# Shaping a nanobody against an ArsR-type helix-turn-helix protein

A valine marks the middle of this site, offering its backbone to a binder from a strand that runs beside helices. It belongs to the target, an HTH ArsR-type domain-containing protein from Haloferacaceae.

Target sequence: MQTGLSRTPSDTSPPETLAPLVLDALADRTSRRMLTTLRESRDPMTAQELSAVCDVPLSTTYRKLERLTDARLVEETLQLRAAGTHTNQYRAKVESVTLQLDGDEAVELTALGGD

Starting nanobody: DVQLVESGGGLVQPGGSLRLSCAASGFTFSNYNMGWFRQAPGKEREFIGSITAGFAIYFYAVSEKGRFTISRDNSKNTLYLQMNSLRPEDTAVYYCAAGNSMDLFQFDYWGQGTLVTVSS

Predicted complex (target, then binder):
């Protein structure tokens, strides 16, 4: 539930539950390396490409990409291949994350920024 | 040897702005999380904010909401703190810090500090 972050009906504000997903995903150093690699790439990358570049097993790469996508840090797109099969490609959806440290007990996600 | 050297401090009037710099040497700057702290006379050192290496995650203390902006320029090995709408309560020695730990709030290297005085 998003309290205090309401926008117009057409506005896609982050839900209150997004901050825990972002924190969980970014606590992992390998996920941060993968995100950095995707951000630095000119083109979207497949999981196989990312696995090779980051030296991370493919099964682990898929699992971390799922968490990054759920946290809205990575975007998944389909690429149609010449053989009529589809391969998912990934790119960084944001360039930075801004967190406000509450003096009490909470961390607030205040921005998912591009540039 | 690792060195962090803050500069840009000085006397400024309330409502003014100041940009602090921290020149880093002796390590691969782009691999380090960087942070700003301050310490007013008679008080404990206070976290202001930080920025991670690689993919940028910005952390800001709630007390500095919207007035301070952290940035880094890896090509110049320099961390910046832009301070706006300065108040007398911002008077302190400002410290640059660097860390390369899995703990995003652990900083192992510290500068000597630069004094900021906000007074009319």
């Amino acid at each position: 539930m998003q309290t205090g972050l309401s926008r117009t009906p057409s506005d896609t504000s982050p839900p209150e539950t997004l901050a825990p997903l972002v924190l969980d995903a970014l606590a992992d150093r390998t996920s941060r390396r993968m995100l950095t690699t995707l951000r630095e790439s000119r083109d979207p990358m497949t999981a196989q490409e990312l696995s090779a570049v980051c030296d991370v097993p493919l099964s682990t790469t898929y699992r971390k990409l799922e968490r990054l996508t759920d946290a809205r840090l990575v975007e998944e797109t389909l690429q149609l291949r010449a053989a009529g099969t589809h391969t998912n490609q990934y790119r960084a959806k944001v360039e930075s994350v801004t967190l406000q440290l509450d003096g009490d007990e909470a961390v607030e996600l205040t921005a998912l920024g591009g540039d | 040897d690792v060195q962090l050297v803050e500069s840009g401090g000085g006397l400024v009037q309330p409502g003014g702005s100041l940009r602090l710099s921290c020149a880093a040497s002796g390590f691969t700057f782009s691999n380090y999380n960087m942070g700003w702290f301050r310490q007013a006379p008679g008080k404990e050192r206070e976290f202001i904010g930080s920025i991670t290496a690689g993919f940028a995650i910005y952390f800001y203390a709630v007390s500095e909401k919207g007035r301070f902006t952290i940035s880094r320029d890896n090509s110049k090995n320099t961390l910046y703190l832009q301070m706006n709408s300065l108040r007398p309560e911002d008077t302190a020695v400002y410290y640059c810090a660097a860390g390369n730990s899995m703990d995003l709030f652990q900083f192992d290297y510290w500068g000597q500090g630069t004094l900021v005085t906000v007074s009319s």

Residues are numbered sequentially along each chain, not by an antibody scheme. The nanobody's CDR2 loop and adjoining framework form backbone hydrogen bonds with that valine, Val97, and with the target's Leu99 and Leu101, while CDR3 reaches the target's Arg29. Every structure and binding effect here is inferred by computation, and none is observed in an experiment.

## Candidate 1

What comes of serine in place of Tyr58 and tyrosine in place of Phe59?

The candidate underperforms in silico. Originally, these CDR2 rings cover the target's strand, Tyr58 at Ser96 and Thr98, and Phe59 at Leu99 and Leu101. The variant has no reliable placement, so lost packing is only a possible cause.

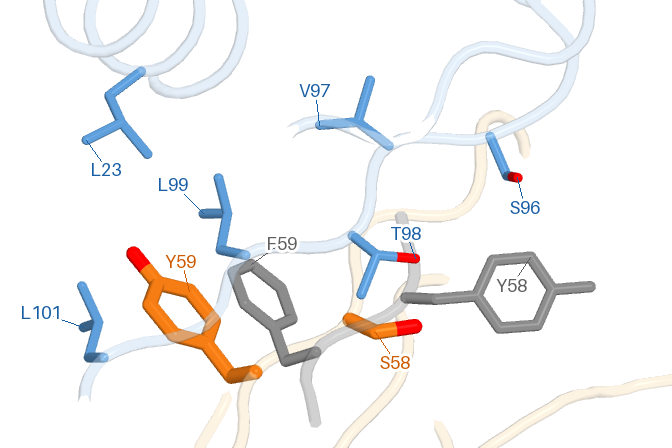
Ser58 and Tyr59 near target Thr98, Leu99 and Leu101, with old side chains gray, new ones orange and target residues blue. Dashes in these pictures mark polar contacts in a single prediction; the text counts only contacts that most of the models share.

## Candidate 2

How does CDR2 take leucine in place of Gly54 and glycine in place of Ala56?

The pair is predicted to be harmful. Gly54 grazes the target's Thr36, and Ala56 pairs with its Val97 backbone. No dependable complex emerges after the edits; leucine may crowd the helix, or glycine may loosen the loop.

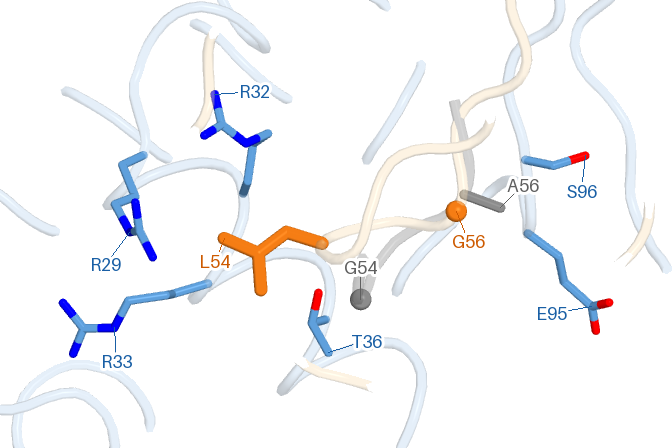
Leu54 and Gly56, overlaid on the earlier pose, near target Thr36 and Ser96.

## Candidate 3

What about tyrosine in place of Phe55 and leucine in place of Tyr58?

This version underperforms in silico. Phe55, in CDR2, nestles against the target's Leu35 and its stretch from Val94 to Val97, where an added hydroxyl might fit poorly. Leucine also removes the ring over target Ser96 and Thr98. The new contacts are uncertain.

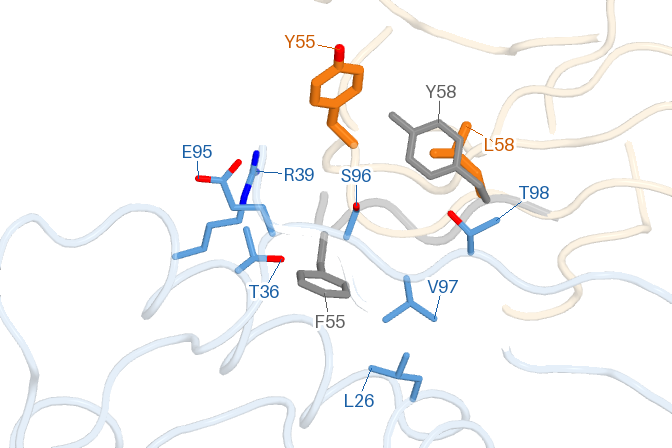
Tyr55 and Leu58, superimposed on the earlier pose, near target Thr36, Val97 and Thr98.

## Candidate 4

What if leucine in place of Tyr58 comes with tyrosine in place of Leu104?

The combination is predicted to be harmless but no improvement, so the starting design remains the current lead. Leu58 keeps the backbone bonds to target Val97 and Leu99 and the contact with Thr98, losing Ser96. In CDR3, Tyr104 hydrogen-bonds to target Arg32, which leucine only brushed. Since leucine can be tolerated at 58, suspicion for candidate 3 shifts toward Tyr55.

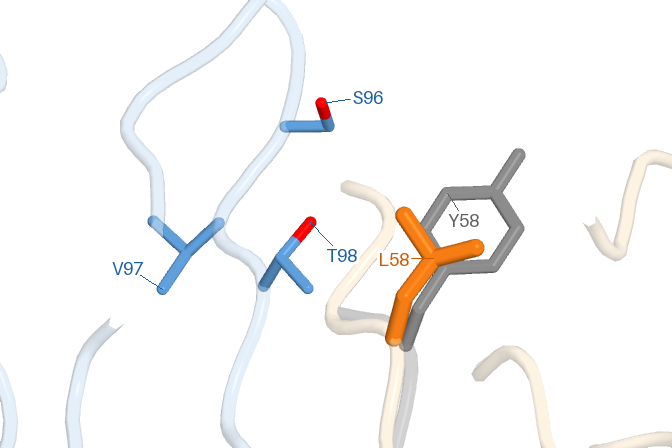
Leucine in place of Tyr58, beside target Ser96, Val97 and Thr98.

## Candidate 5

How do tryptophan in place of Phe55 and glutamine in place of Ala56 fare?

They underperform in silico. Both enlarge side chains where the loop meets the target's Leu35 and Val97. Crowding is plausible, though there is no trustworthy model of the complex to show it.

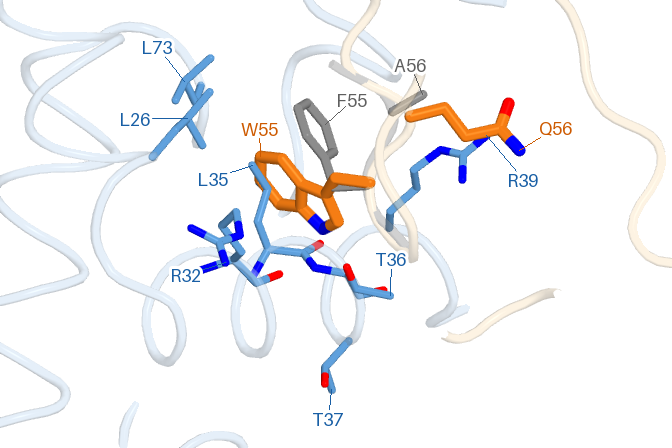
Trp55 and Gln56, overlaid on the earlier pose, near target Leu35, Thr36 and Arg39.

## Candidate 6

What follows from serine in place of Ala56 and aspartate in place of Met102?

This candidate outperforms the start by a wide margin in silico and becomes the current lead. Ser56 retains the backbone bond to target Val97. Where Met102 rested on target Arg29, the aspartate only skims Ala27, Arg29 and Arg32, though its negative charge may suit those arginines.

Elsewhere, the binder's Ile57 trades target Leu99 for Arg32, its Phe59 gains target Leu23, and its Tyr60 and Ala61 lose hydrogen bonds to target Gln100. Neither edit can claim the gain alone.

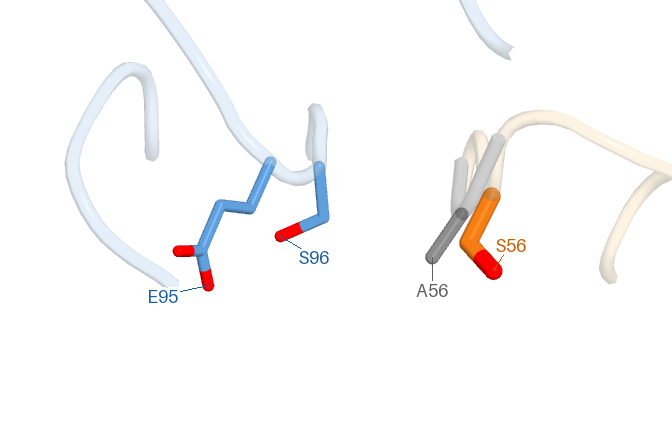
Serine in place of Ala56, beside target Glu95 and Ser96.

## Candidate 7

What do leucine in place of Ile57 and glycine in place of Ser101 do?

Together they are predicted to be harmful. Leu57 keeps target Leu26 and Val97 but exchanges Arg32 for Leu99, and Gly101 in CDR3 gives up a faint touch on that arginine. The framework regains contacts with target Gln100, which apparently do not compensate.

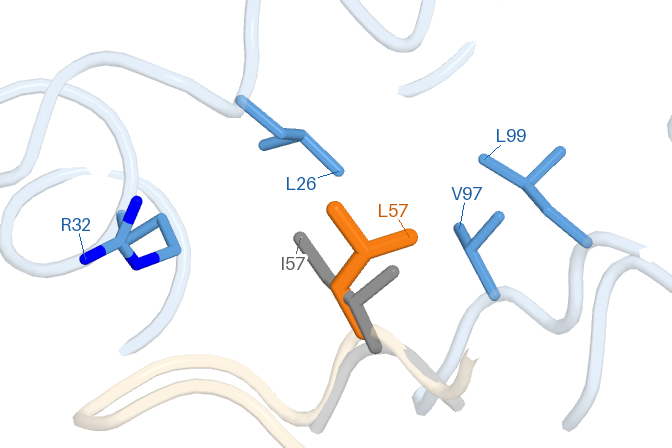
Leucine in place of Ile57, among target Leu26, Arg32, Val97 and Leu99.

## Candidate 8

And leucine in place of Phe55, with isoleucine in place of Phe105?

The design underperforms severely in silico. In the current lead, Phe55 spans the target's helix and strand, while Phe105 in CDR3 leans on target Leu101. Smaller, branched side chains may fill these spaces poorly, and the variant finds no convincing position.

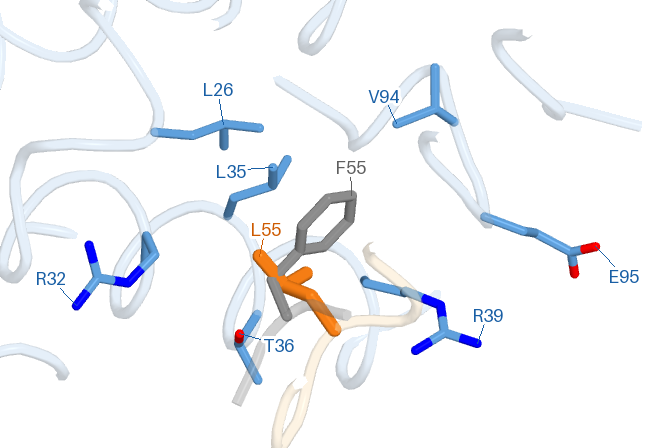
Leucine in place of Phe55, near target Arg32, Leu35 and Val94.

## Candidate 9

Where do serine in place of Tyr58 and glutamate in place of Asn100 leave the design?

They are predicted to be very harmful. Tyr58 covers target Thr98, and Asn100 in CDR3 makes a backbone hydrogen bond with target Arg29. The resulting arrangement is unresolved, but both candidates with Ser58 fall behind, suggesting that serine is too small or polar here.

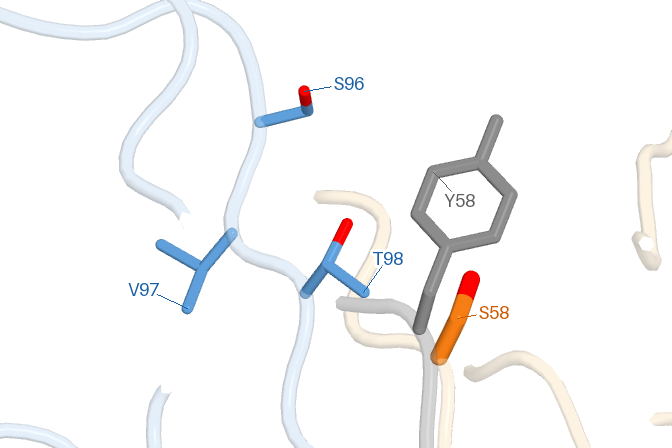
Serine in place of Tyr58, beside target Ser96, Val97 and Thr98.

## Candidate 10

What happens with valine in place of both Ser56 and Ile57?

The pair is predicted to be helpful, and both edits enter the current lead. Val56 adds packing on target Ser96 while preserving the backbone bond to Val97. Val57 holds target Leu26 and Val97 but releases Arg32, so that contact seems dispensable. Valine favors extended backbones, which may steady the strand pairing.

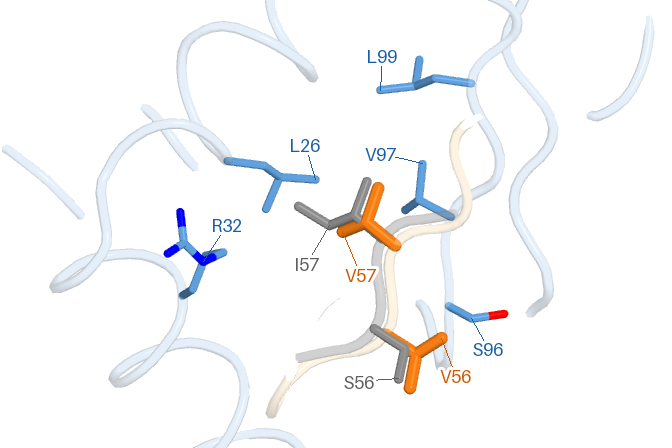
Val56 and Val57 near target Leu26, Ser96 and Val97.

## Candidate 11

How does CDR3 respond to glutamate in place of Asp102 and tryptophan in place of Leu104?

The result underperforms in silico. The binder's Asp102 by now forms a salt bridge with target Arg29, which glutamate keeps while adding packing. Trp104 stays on target Arg32 and swaps Ala27 for Leu26. Meanwhile, the binder's Val57 and Phe59 lose target Leu26 and Leu23 respectively, although CDR2 gains strand contacts. The large ring may be displacing CDR2 from the helix.

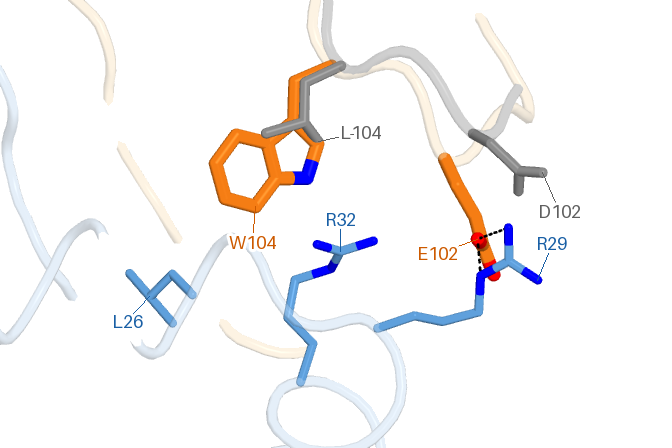
Glu102 and Trp104 near target Leu26, Arg29 and Arg32, with the old binder overlaid on the new pose.

## Candidate 12

What results from isoleucine in place of Val57 and glycine in place of Asn100?

This candidate outperforms the current lead in silico and replaces it. Ile57 keeps target Leu26 but not Val97, while Gly100 loses the hydrogen bond to target Arg29 and makes no lasting contact. These contacts do not explain the gain.

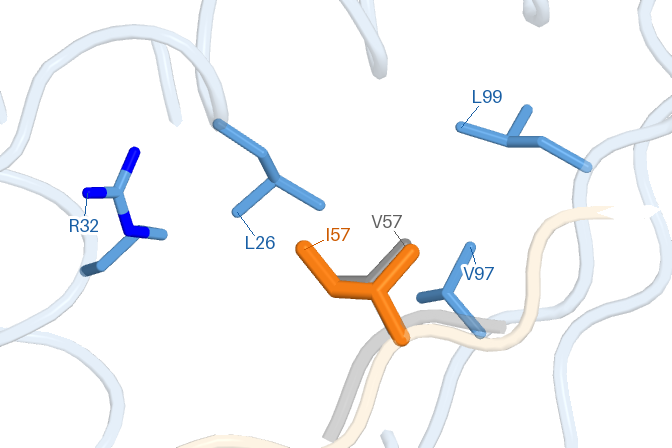
Isoleucine in place of Val57, near target Leu26, Val97 and Leu99.

## Candidate 13

How about phenylalanine in place of Tyr58 and glutamate in place of Phe105?

The edits are predicted to be harmful. Phe58 preserves the strand contacts and adds target Ser96, whereas Glu105 abandons target Leu23 and Leu101. The binder's Phe59 also loses target Leu23, and framework contacts with target Val107 and Glu108 disappear. A charge facing two leucines is the likelier cause.

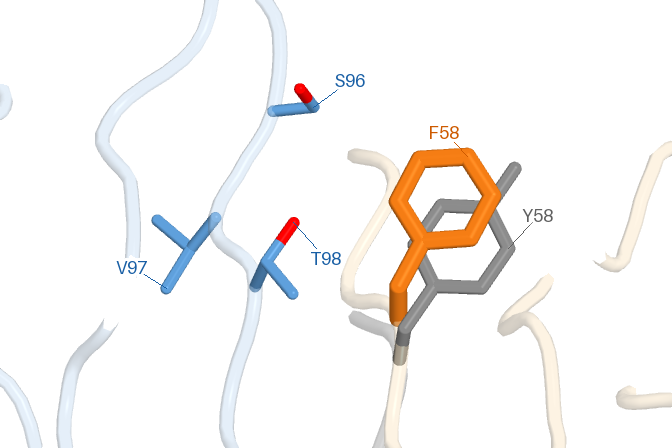
Phenylalanine in place of Tyr58, beside target Ser96, Val97 and Thr98.

## Candidate 14

What is the effect of serine in place of Thr52 and isoleucine in place of Tyr58?

In silico, the candidate underperforms badly. Thr52 has no consistent target contact but may support CDR2's shape, and isoleucine may cover target Thr98 less well than tyrosine. Without a credible bound structure, the cause stays open.

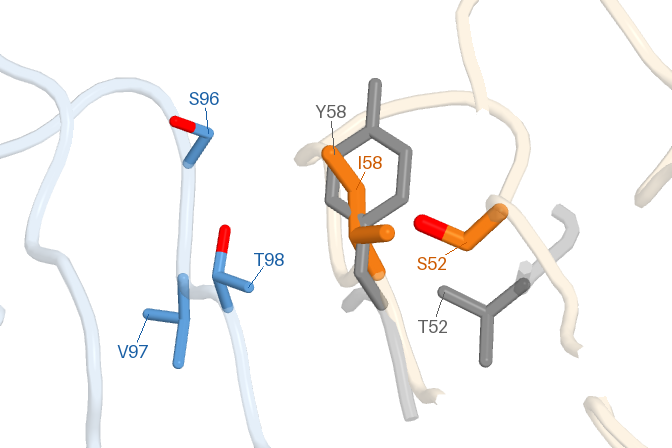
Ser52 and Ile58, shown with target Ser96, Val97 and Thr98.

## Candidate 15

How does leucine in place of Phe55 fare alongside valine in place of Leu104?

A large harmful effect is predicted. Phe55 now reaches target Arg39 as well as Leu35 and the strand, and Leu104 lies against target Arg32. Both edits remove nonpolar surface, and as with the earlier Leu55, the binder cannot be placed reliably.

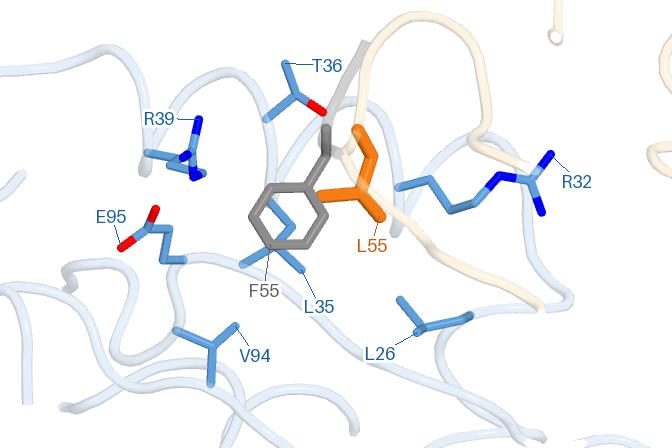
Leucine in place of Phe55, near target Leu35, Arg39 and Val94.

## Candidate 16

What do histidine in place of Phe55 and alanine in place of Phe59 bring?

They underperform sharply in silico. Histidine puts a smaller, polar ring between the target's helix and strand, and alanine removes the ring covering target Leu23, Leu99 and Leu101. Either could explain why no clear binding mode appears.

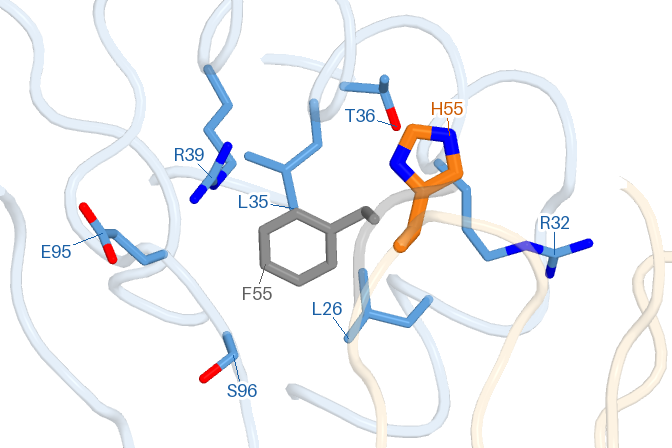
His55, overlaid on the earlier pose, near target Leu35, Thr36 and Arg39.

## What does this target want from a binder?

The best design is candidate 12, which far outperforms the start in silico. It carries valine in place of Ala56, glycine in place of Asn100 and aspartate in place of Met102, and its interface is modelled with confidence.

Final sequence: DVQLVESGGGLVQPGGSLRLSCAASGFTFSNYNMGWFRQAPGKEREFIGSITAGFVIYFYAVSEKGRFTISRDNSKNTLYLQMNSLRPEDTAVYYCAAGGSDDLFQFDYWGQGTLVTVSS

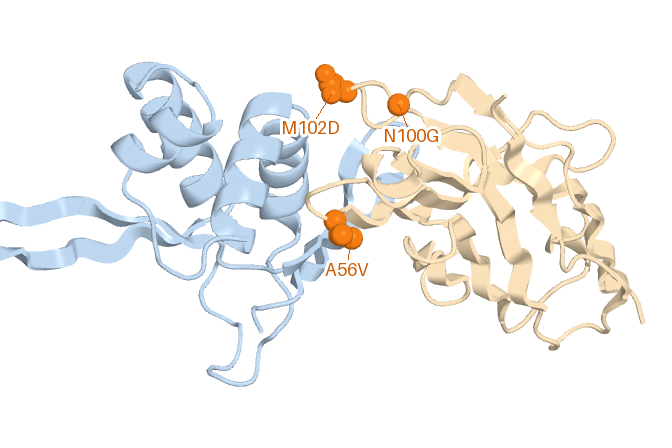
The whole final complex, with the target pale blue, the binder pale orange and side chains that differ from the start as orange spheres.

The predictions favor a binder that extends the target's sheet, with positions 56, 58, 60 and 62 pairing with the backbone of target Val97, Leu99 and Leu101. They favor valine at 56, isoleucine or valine at 57 against target Leu26, and tyrosine at 58, where leucine is tolerated in one pairing.

Aromatic rings supply much of the packing. The binder's Phe55 sits between helix and strand, while its Phe47, Phe59 and Phe105 gather on target Leu101. Around them, the binder's Asp102 pairs with target Arg29, its Leu104 rests on target Arg32, and its Lys65 pairs with target Glu108.

The predictions argue against replacing Phe55, as every candidate that does so underperforms. They also disfavor serine at 58, tyrosine or alanine at 59, tryptophan at 104 and an acid at 105. Because the edits come in pairs, each of these single-position preferences remains an inference.